Mutating an antibody against an acidic surface of a DUF7079 protein

A tryptophan, set in a loop between a glycine and a glutamate, is the most distinctive residue of this site. It belongs to the DUF7079 domain-containing protein of Malaciobacter molluscorum, where it adjoins a second loop rich in acidic side chains and the ends of several helices. The binder is an antibody Fv. All structures and changes in binding described here are computational predictions, and none has been observed experimentally.

Target sequence: MNNDDQLKMWRALSDLFLDTEIEDYIYKYVARTVSECGLSLAEAEEILWYEVYPVLEGNLRIITGVWEGWSDSWLLQNLPAPVRPNSIHGDPSIIKEIKRCWQCVTEAYESQNV

Starting design: VH: QVQLVQSGSEVKKPGASVTVSCKASGYNTHRLAIHWVRQAPGQGLEWIGWISLLFGGINYGQKFEDRVSMTRETSISTAYMELRSLRSDDTAVYYCLTHVRREYGISSYWGQGTLVTVSS VL: DIQMTQSPSTLSASVGDRVTITCRASQTVYDKLAWYQQKPGKAPNILIYKASNLSNGVPARFSGGGSGTEFTLTISGLQPDDFATYYCQQYHSAPYTFGQGTKVEIK

Structure prediction before any mutation:
């Protein structure tokens, strides 16, 4: 995956962490981006949990409350992790919600590939 | 569309507490963040804090931190703001609001406002 | 707390005029700046988010500009419905403070 595709995937996945409701168009957008980047769902889910979640899950806890999204420059500066986490850690209710969102992405992905 | 409906106006004495409710209705409201803002008569807007309906995460303005509590009841998509130890300068219209990211821009939804009058 | 200062406090204008309202932040808020319109007896309504993006359903005669500490709201071709009070708000750092407001009145 090239740098442009990585940024596209980060941008799409970051929308799952907005501090507001997540509408169906977002799940469709994420699913479409997975296909456009040439990724499997499994590969995209690794990016979600190991690259995006560790940085953005805090937006759902208490501190920032971002509701309109993150810029490309912010994502490029903040998402490159020097070390991949060895486990997924955090608030169980946030993890459950992100799993629910990913299930919605998976369903949208399957609908687009009928 | 989202609608926010607030509880009715209140008259309170100094030292009392007030709780204002904000019920969200419409399509897919479970994850909304509810912000609270007030406006004293003839004055500008003042941000109080926010609460996540699903996660219960909160952020209070430092001015209010010792006197405000925000809670929610997820099953009915309702946020509550309690303001304690009321003073006459707490007289204001209290609004709840939320932001929704639509495909082609932002929409914001405001409650109708709740007048809280604090007088001896 | 980040202080938000609007100018002017009151502005008299005629239908068809171009008006500009300025909002100044005491420290950088980057592009995390919103503009609201409020009519008497009603809740505010968002016009602009992220300094320059039009909110859903807002007419194109409204535009936002600036970044960092200096921001503008411009109304091109003022309409009767535009006579209201306008507030800026930063949402970079809590508390998400508002400017004191600018009342746009009919001349």
């Amino acid at each position: 995956m090239n740098n442009d595709d990585q940024l596209k995937m980060w941008r799409a996945l970051s929308d799952l962490f907005l501090d507001t409701e997540i509408e169906d168009y977002i799940y469709k957008y994420v699913a479409r981006t997975v296909s456009e980047c040439g990724l499997s769902l499994a590969e995209a889910e690794e990016i979600l949990w190991y690259e995006v979640y560790p940085v953005l899950e805090g937006n759902l806890r208490i501190i920032t409350g971002v509701w309109e999204g993150w810029s490309d420059s912010w994502l490029l500066q903040n998402l490159p992790a020097p070390v991949r986490p060895n486990s997924i850690h955090g608030d169980p209710s946030i993890i459950k919600e992100i799993k629910r969102c990913w299930q919605c992405v998976t369903e949208a992905y399957e609908s687009q590939n009928v | 569309q989202v609608q926010l409906v607030q509880s009715g106006s209140e008259v309170k004495k100094p030292g009392a507490s007030v709780t204002v409710s904000c019920k969200a209705s419409g399509y897919n409201t479970h994850r909304l963040a509810i912000h609270w803002v007030r406006q004293a008569p003839g004055q500008g807007l003042e941000w109080i804090g926010w609460i996540s309906l699903l996660f219960g995460g909160i952020n209070y303005g430092q001015k209010f931190e010792d006197r405000v509590s925000m809670t929610r009841e997820t099953s009915i998509s309702t946020a509550y703001m309690e303001l304690r130890s009321l003073r006459s300068d707490d007289t204001a219209v209290y609004y709840c609001l939320t932001h929704v990211r639509r495909e082609y821009g932002i929409s914001s939804y405001w409650g109708q406002g709740t007048l809280v009058t604090v007088s001896s | 707390d980040i202080q938000m200062t609007q100018s002017p406090s009151t502005l008299s204008a005629s239908v068809g005029d171009r008006v500009t309202i300025t909002c100044r932040a005491s420290q950088t808020v980057y592009d995390k700046l919103a503009w609201y319109q409020q009519k008497p007896g009603k809740a505010p309504n968002i016009l602009i988010y992220k300094a320059s993006n039009l909110s859903n359903g807002v007419p194109a005669r409204f535009s936002g500009g600036g970044s960092g500490t200096e921001f503008t709201l411009t109304i091109s071709g003022l309409q009767p419905d535009d006579f209201a009070t306008y507030y800026c708000q930063q949402y970079h750092s809590a508390p998400y403070t508002f400017g004191q407001g600018t009342k746009v009145e009919i001349k």

Numbering runs sequentially along each chain rather than following an antibody scheme. Binder residues carry the prefix VH or VL, and residues without a prefix belong to the target. Each variant is made from the best design so far and compared with it.

The first variant is VH R102L + VH I106V + VL Y91F. In CDR-H3, VH R102 forms a salt bridge with E23 and a backbone hydrogen bond to Y25, while VH I106 rests against W67 and E68, as does VL Y91 in CDR-L3. The predicted outcome is a large loss of affinity. No reliable bound arrangement emerges, so there are no new contacts to inspect. Removing a charge pair while trimming the side chains around W67 may be too much at once, but no single mutation can be blamed. The starting design stays.

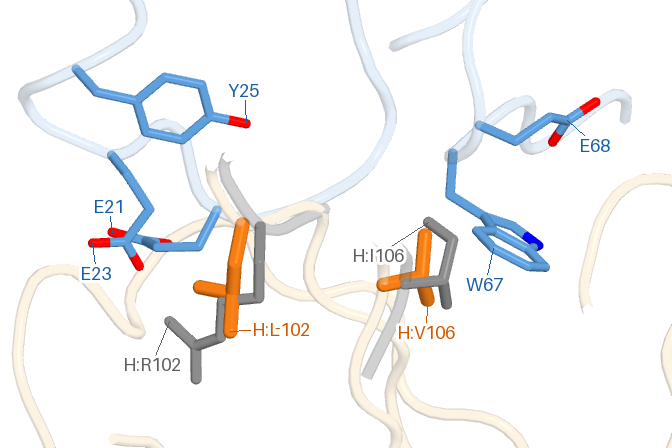
VH R102L and VH I106V near E21, E23, Y25, W67 and E68, with old side chains in gray, new ones in orange and target residues in blue. In every panel, a dashed line is a polar contact in that particular model; the text counts only contacts that most of the models share.

Next comes VH R31S + VH G57Y + VL K50F. VH R31, in CDR-H1, hydrogen-bonds to the backbone of L16, L18 and T20, lies along T20, E21 and I22, and pairs with E97. VH G57 in CDR-H2 only grazes R61 and I62, and VL K50 in CDR-L2 grazes E68. After these mutations, the predicted affinity for the target is much lower, and the variant is dropped. Again the complex cannot be modelled with confidence. Serine has neither the reach nor the charge of arginine, which makes VH R31S a plausible cause, although the other mutations may contribute.

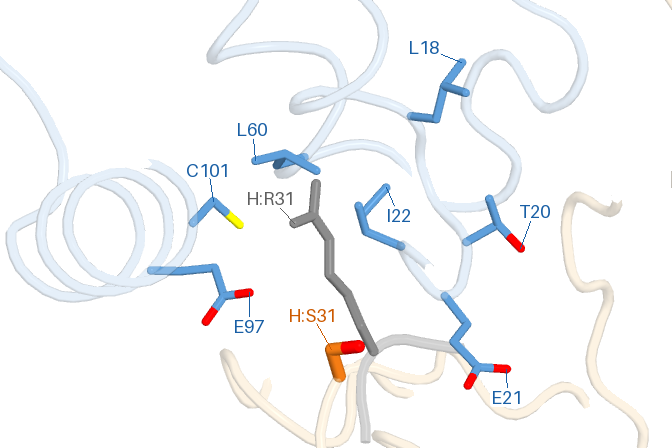
VH R31S with L18, T20, E21, I22, L60, E97 and C101.

VL Y96F removes the hydroxyl from a CDR-L3 tyrosine that hydrogen-bonds to the backbone of T64. Computed against the best design so far, the mutation is positive for binding, and it is carried forward. The phenylalanine makes only light contact with T64 and G65, so no new interaction explains the gain. One possibility is that the hydrogen bond does not repay the cost of stripping water from the hydroxyl.

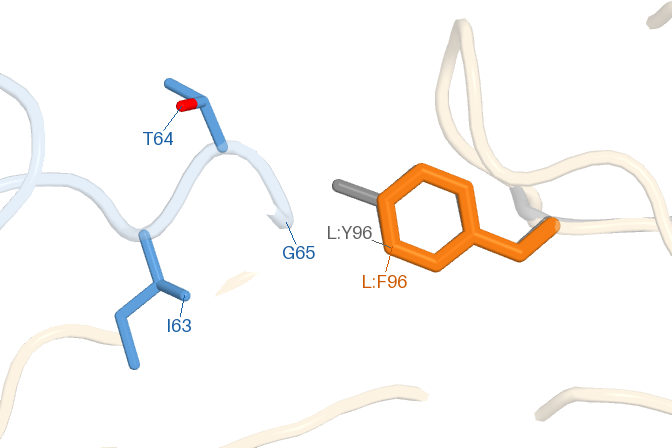
VL Y96F beside I63, T64 and G65.

VH R102P puts proline in place of the arginine that pairs with E23 and bonds through its backbone to Y25. The predicted outcome is a loss of affinity, and the arginine stays. Proline merely brushes E23 and Y25. It has no charge or backbone NH and restricts the shape of the loop, any of which could be costly in this background.

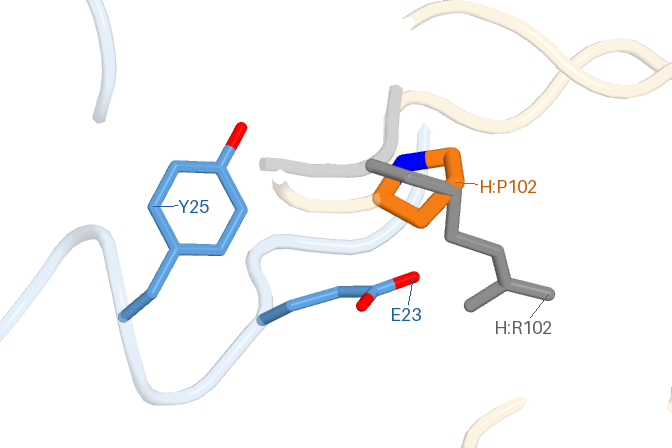
VH R102P next to E23 and Y25.

VH W50N shrinks a CDR-H2 residue whose indole lies against D19, I63, T64 and G65. After this mutation, the modelled affinity is higher, and the variant becomes the best design so far. Of these partners the asparagine keeps only I63. Elsewhere, VL F96 settles against G65 and VH R31 loses its packing on E21. The indole may have been crowding the target loop or screening the D19 carboxylate from water, so that a smaller, polar side chain fits better despite touching less.

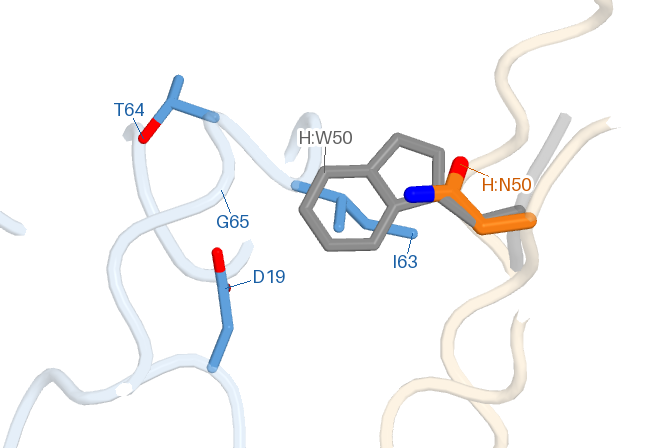
VH W50N among D19, I63, T64 and G65.

VH G57I adds a branched side chain in CDR-H2, where glycine now just reaches R61 and I63. Set against the best design so far, the computed result is negative for binding, and the glycine is kept. The isoleucine does pack against R61 and I63, and VH H30 gains a hydrogen bond to R100, so the contacts do not account for the loss. The loop may need a backbone conformation that glycine adopts more easily.

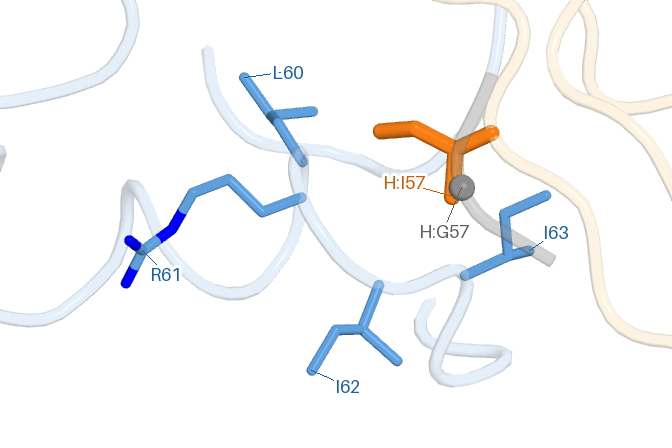
VH G57I alongside L60, R61, I62 and I63.

The following variant is VH R102P + VL V29I + VL K32S. By this stage VH R102 retains only its backbone hydrogen bond to Y25. In CDR-L1, VL V29 has no stable contact with the target, while VL K32 pairs with E68 and bonds to the backbone of G69. The predicted outcome is a gain of affinity, and all three mutations are carried forward. The proline again only skims E23 and Y25, and neither new VL residue holds a steady contact. However, VL K50 now packs against E68, and VH R31 regains E21. Proline may cost less once the arginine is no longer paired with E23, or the VL mutations may outweigh it. The credit cannot be divided.

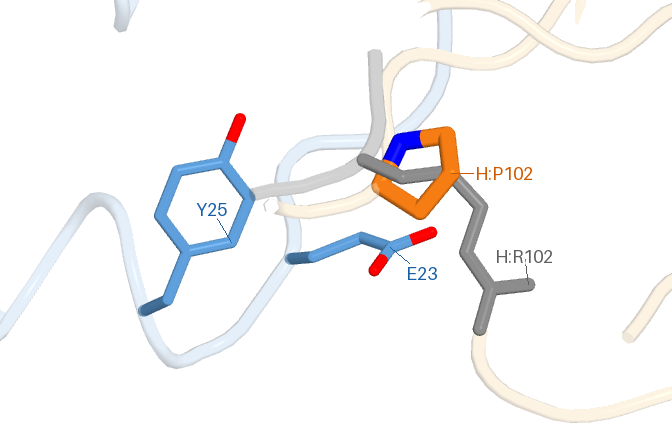
VH R102P with E23 and Y25.

VH N50W restores the tryptophan in place of the asparagine that touches I63. After the reversion, the predicted affinity is much lower, and the asparagine stays. The indole contacts D19, I63 and G65, but VH R31 loses its packing on T20, VH N59 its hydrogen bond to the I62 backbone, and the framework residue VL Y49 its contact with E68. Losses spread so widely suggest that the bulky ring disturbs the seating of the whole Fv.

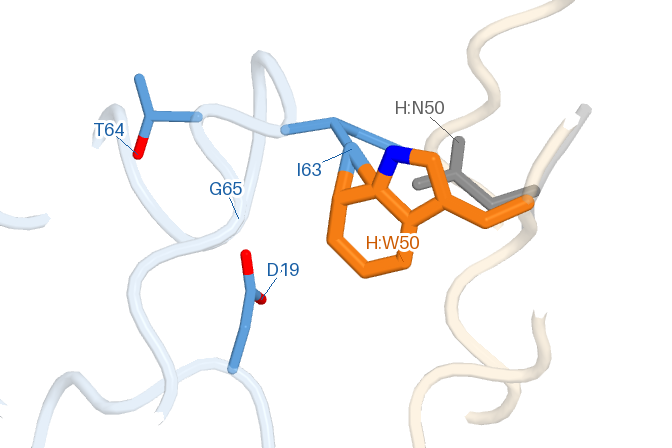
VH N50W near D19, I63, T64 and G65.

VH R31F substitutes an aromatic ring for the arginine that bonds to the backbone of L16, L18 and T20 and pairs with E97. Relative to the best design so far, the computed effect is strongly negative for binding, and the mutation is discarded. The variant has no dependable placement on the target. Phenylalanine offers bulk but no side-chain hydrogen-bond donors or charge, so it probably leaves the backbone carbonyls and the carboxylate unsatisfied.

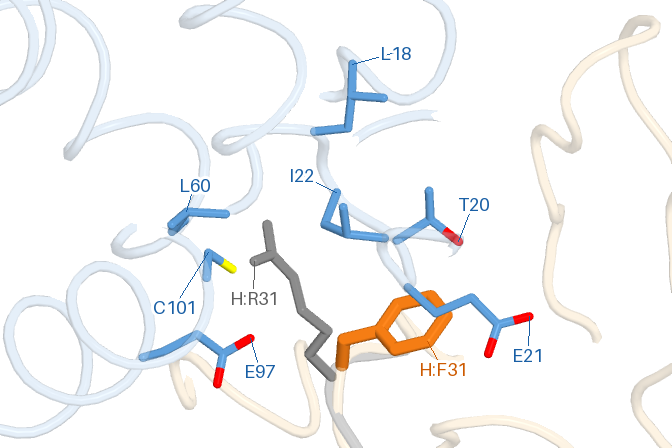
VH R31F, laid onto the earlier design's pose, with L18, T20, E21, I22, L60, E97 and C101.

VH N50W + VH P102R + VL F96Y returns three positions to their starting residues. Beforehand, VH N50 touches I63, VH P102 grazes E23 and Y25, and VL F96 rests on G65. The predicted outcome is a large loss of affinity, and the variant is set aside. The arginine recovers its bonds to E23 and Y25, the tyrosine its bond to T64, and the tryptophan packs on D19 and I63. Meanwhile VH S52 loses I63 and VH N59 loses its bond to I62. Since VH N50W alone gives a large predicted loss, it may suffice to explain this one.

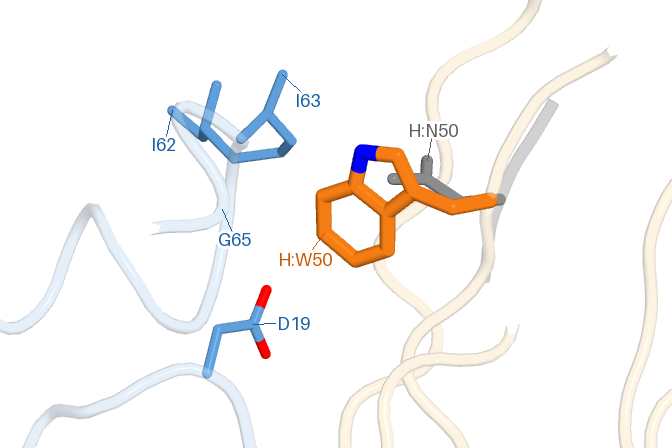
VH N50W with D19, I62, I63 and G65.

In VH Y27N + VH P102I + VL Y91W, two of the replaced residues sit at the margin: VH Y27 in CDR-H1 grazes D24, and VH P102 grazes E23 and Y25. VL Y91 packs against W67 and E68 and hydrogen-bonds to the latter. After these mutations, the expected affinity is lower, and none is kept. The asparagine makes no steady contact, the isoleucine restores a backbone bond to Y25, and the new tryptophan retains only W67. VH V100 gains E23 and VL F96 gains T64, but VH I106 loses E68. A weaker hold on E68 is a reasonable explanation, though no mutation is isolated.

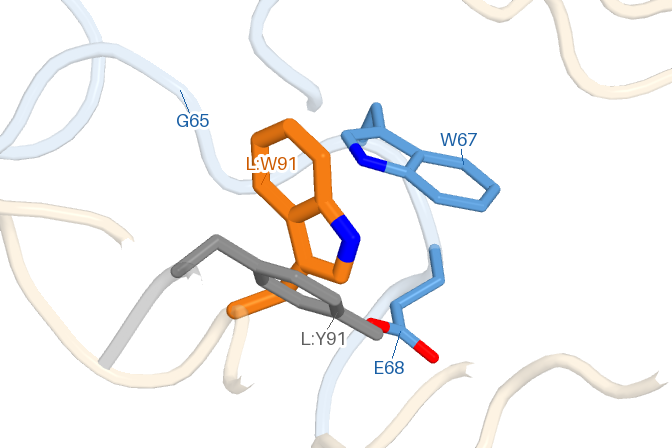
VL Y91W beside G65, W67 and E68.

VH R31G removes the side chain that runs past T20, E21 and I22 and links the target backbone with E97. The computed comparison with the best design so far is strongly negative for binding, so the arginine remains. No convincing complex is obtained. With both glycine and phenylalanine giving this result, the position appears to depend on the charge and hydrogen bonding of arginine rather than on size alone.

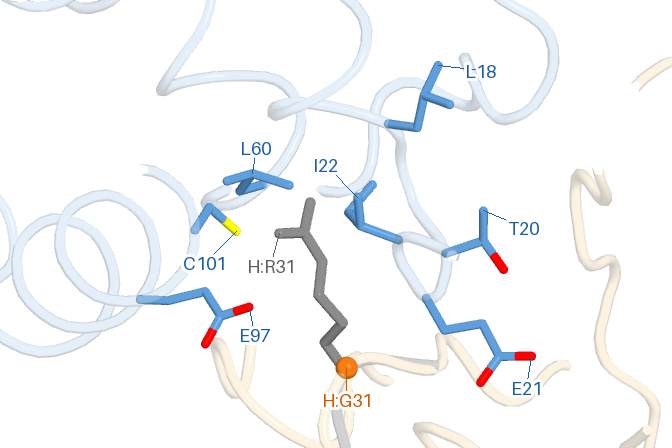
VH R31G, superposed on the earlier design's pose, with L18, T20, E21, I22, L60, E97 and C101.

VH E103K reverses the charge of a CDR-H3 residue that lies against Y25. The predicted outcome is essentially no change in affinity, and the glutamate is retained. Lysine packs on Y25 too. The contact probably relies on the aliphatic stretch common to both side chains, with the charged tip left in solvent.

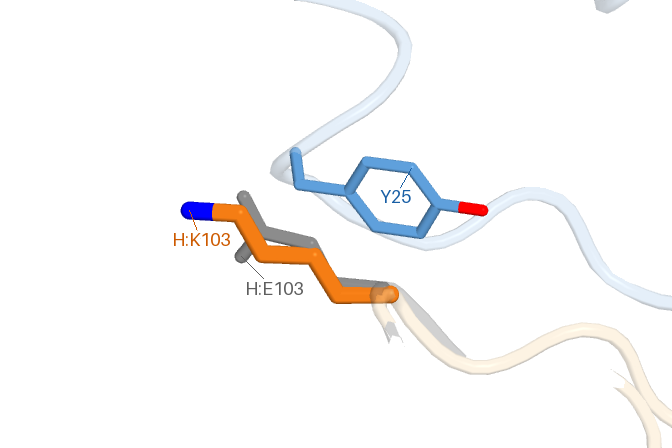
VH E103K next to Y25.

VH Y27R places a positive charge where tyrosine lightly touches D24. After this mutation, the predicted affinity is about the same, and the tyrosine stays. The arginine does form a salt bridge with D24. At the edge of an interface, such a pair may gain little more than it gives up in hydration and side-chain freedom.

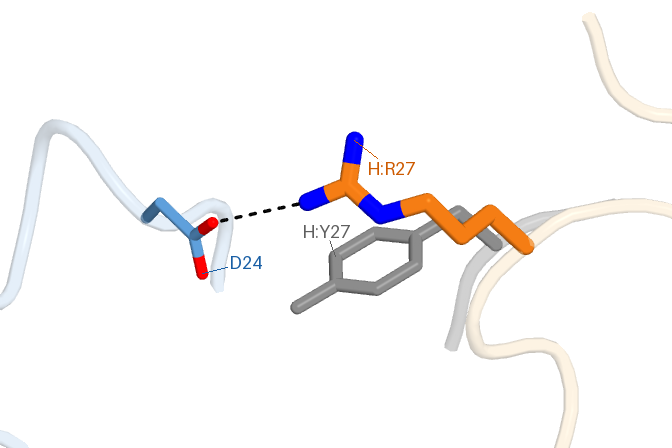
VH Y27R next to D24.

VH F55R replaces a CDR-H2 phenylalanine that nestles against the helical residues L60, S93, I94 and E97. Computed against the best design so far, the mutation is strongly negative for binding, and it is not adopted. The arginine leaves this patch to form a salt bridge with D91, and VH A33 gains contact with I63. The new charge pair apparently cannot replace a ring covering the nonpolar L60 and I94.

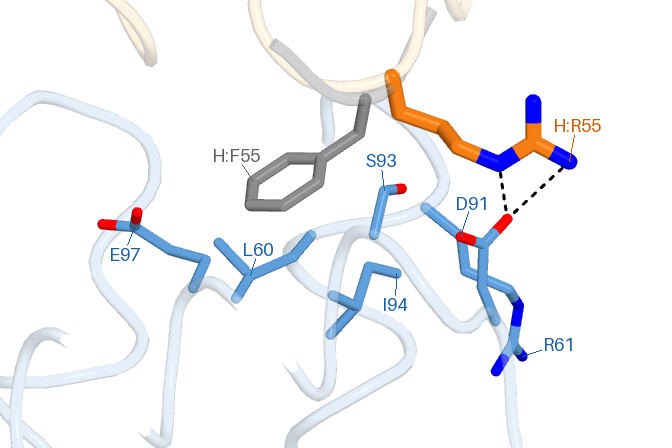
VH F55R with L60, R61, D91, S93, I94 and E97.

The best design overall carries VH W50N + VH R102P + VL V29I + VL K32S + VL Y96F. Its interface is modelled with confidence, and it is predicted to bind far better than the starting design.

Final design: VH: QVQLVQSGSEVKKPGASVTVSCKASGYNTHRLAIHWVRQAPGQGLEWIGNISLLFGGINYGQKFEDRVSMTRETSISTAYMELRSLRSDDTAVYYCLTHVRPEYGISSYWGQGTLVTVSS VL: DIQMTQSPSTLSASVGDRVTITCRASQTIYDSLAWYQQKPGKAPNILIYKASNLSNGVPARFSGGGSGTEFTLTISGLQPDDFATYYCQQYHSAPFTFGQGTKVEIK

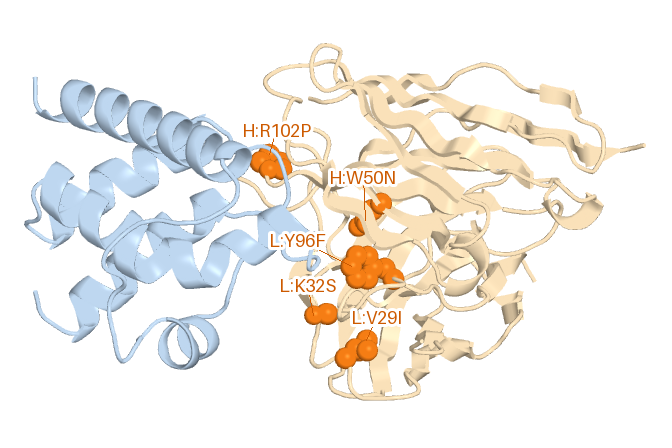
The whole final complex, with the target in pale blue, the binder in pale orange and the side chains that differ from the start as orange spheres.

For this target, the predictions favor an arginine at VH 31, reaching the backbone of L16, L18 and T20 and the carboxylate of E97, and a nonpolar ring at VH 55 over L60 and I94. Beside the loop from I63 to G65, they prefer asparagine to tryptophan at VH 50, glycine to isoleucine at VH 57, and phenylalanine to tyrosine at VL 96. W67 and E68 are held by VH I106, VL Y49 and VL Y91, with VL K50 supplying a salt bridge to E68, while VH R101 ties together D15, Y25 and E68. These contacts look worth preserving, although none is tested by a single mutation. Proline at VH 102 depends on its context, and VH 27 and VH 103 accept a positive charge without predicted benefit. The changes to avoid are removing VH R31, adding bulk at VH 50 or VH 57, and trading nonpolar packing for a salt bridge simply because the target is acidic.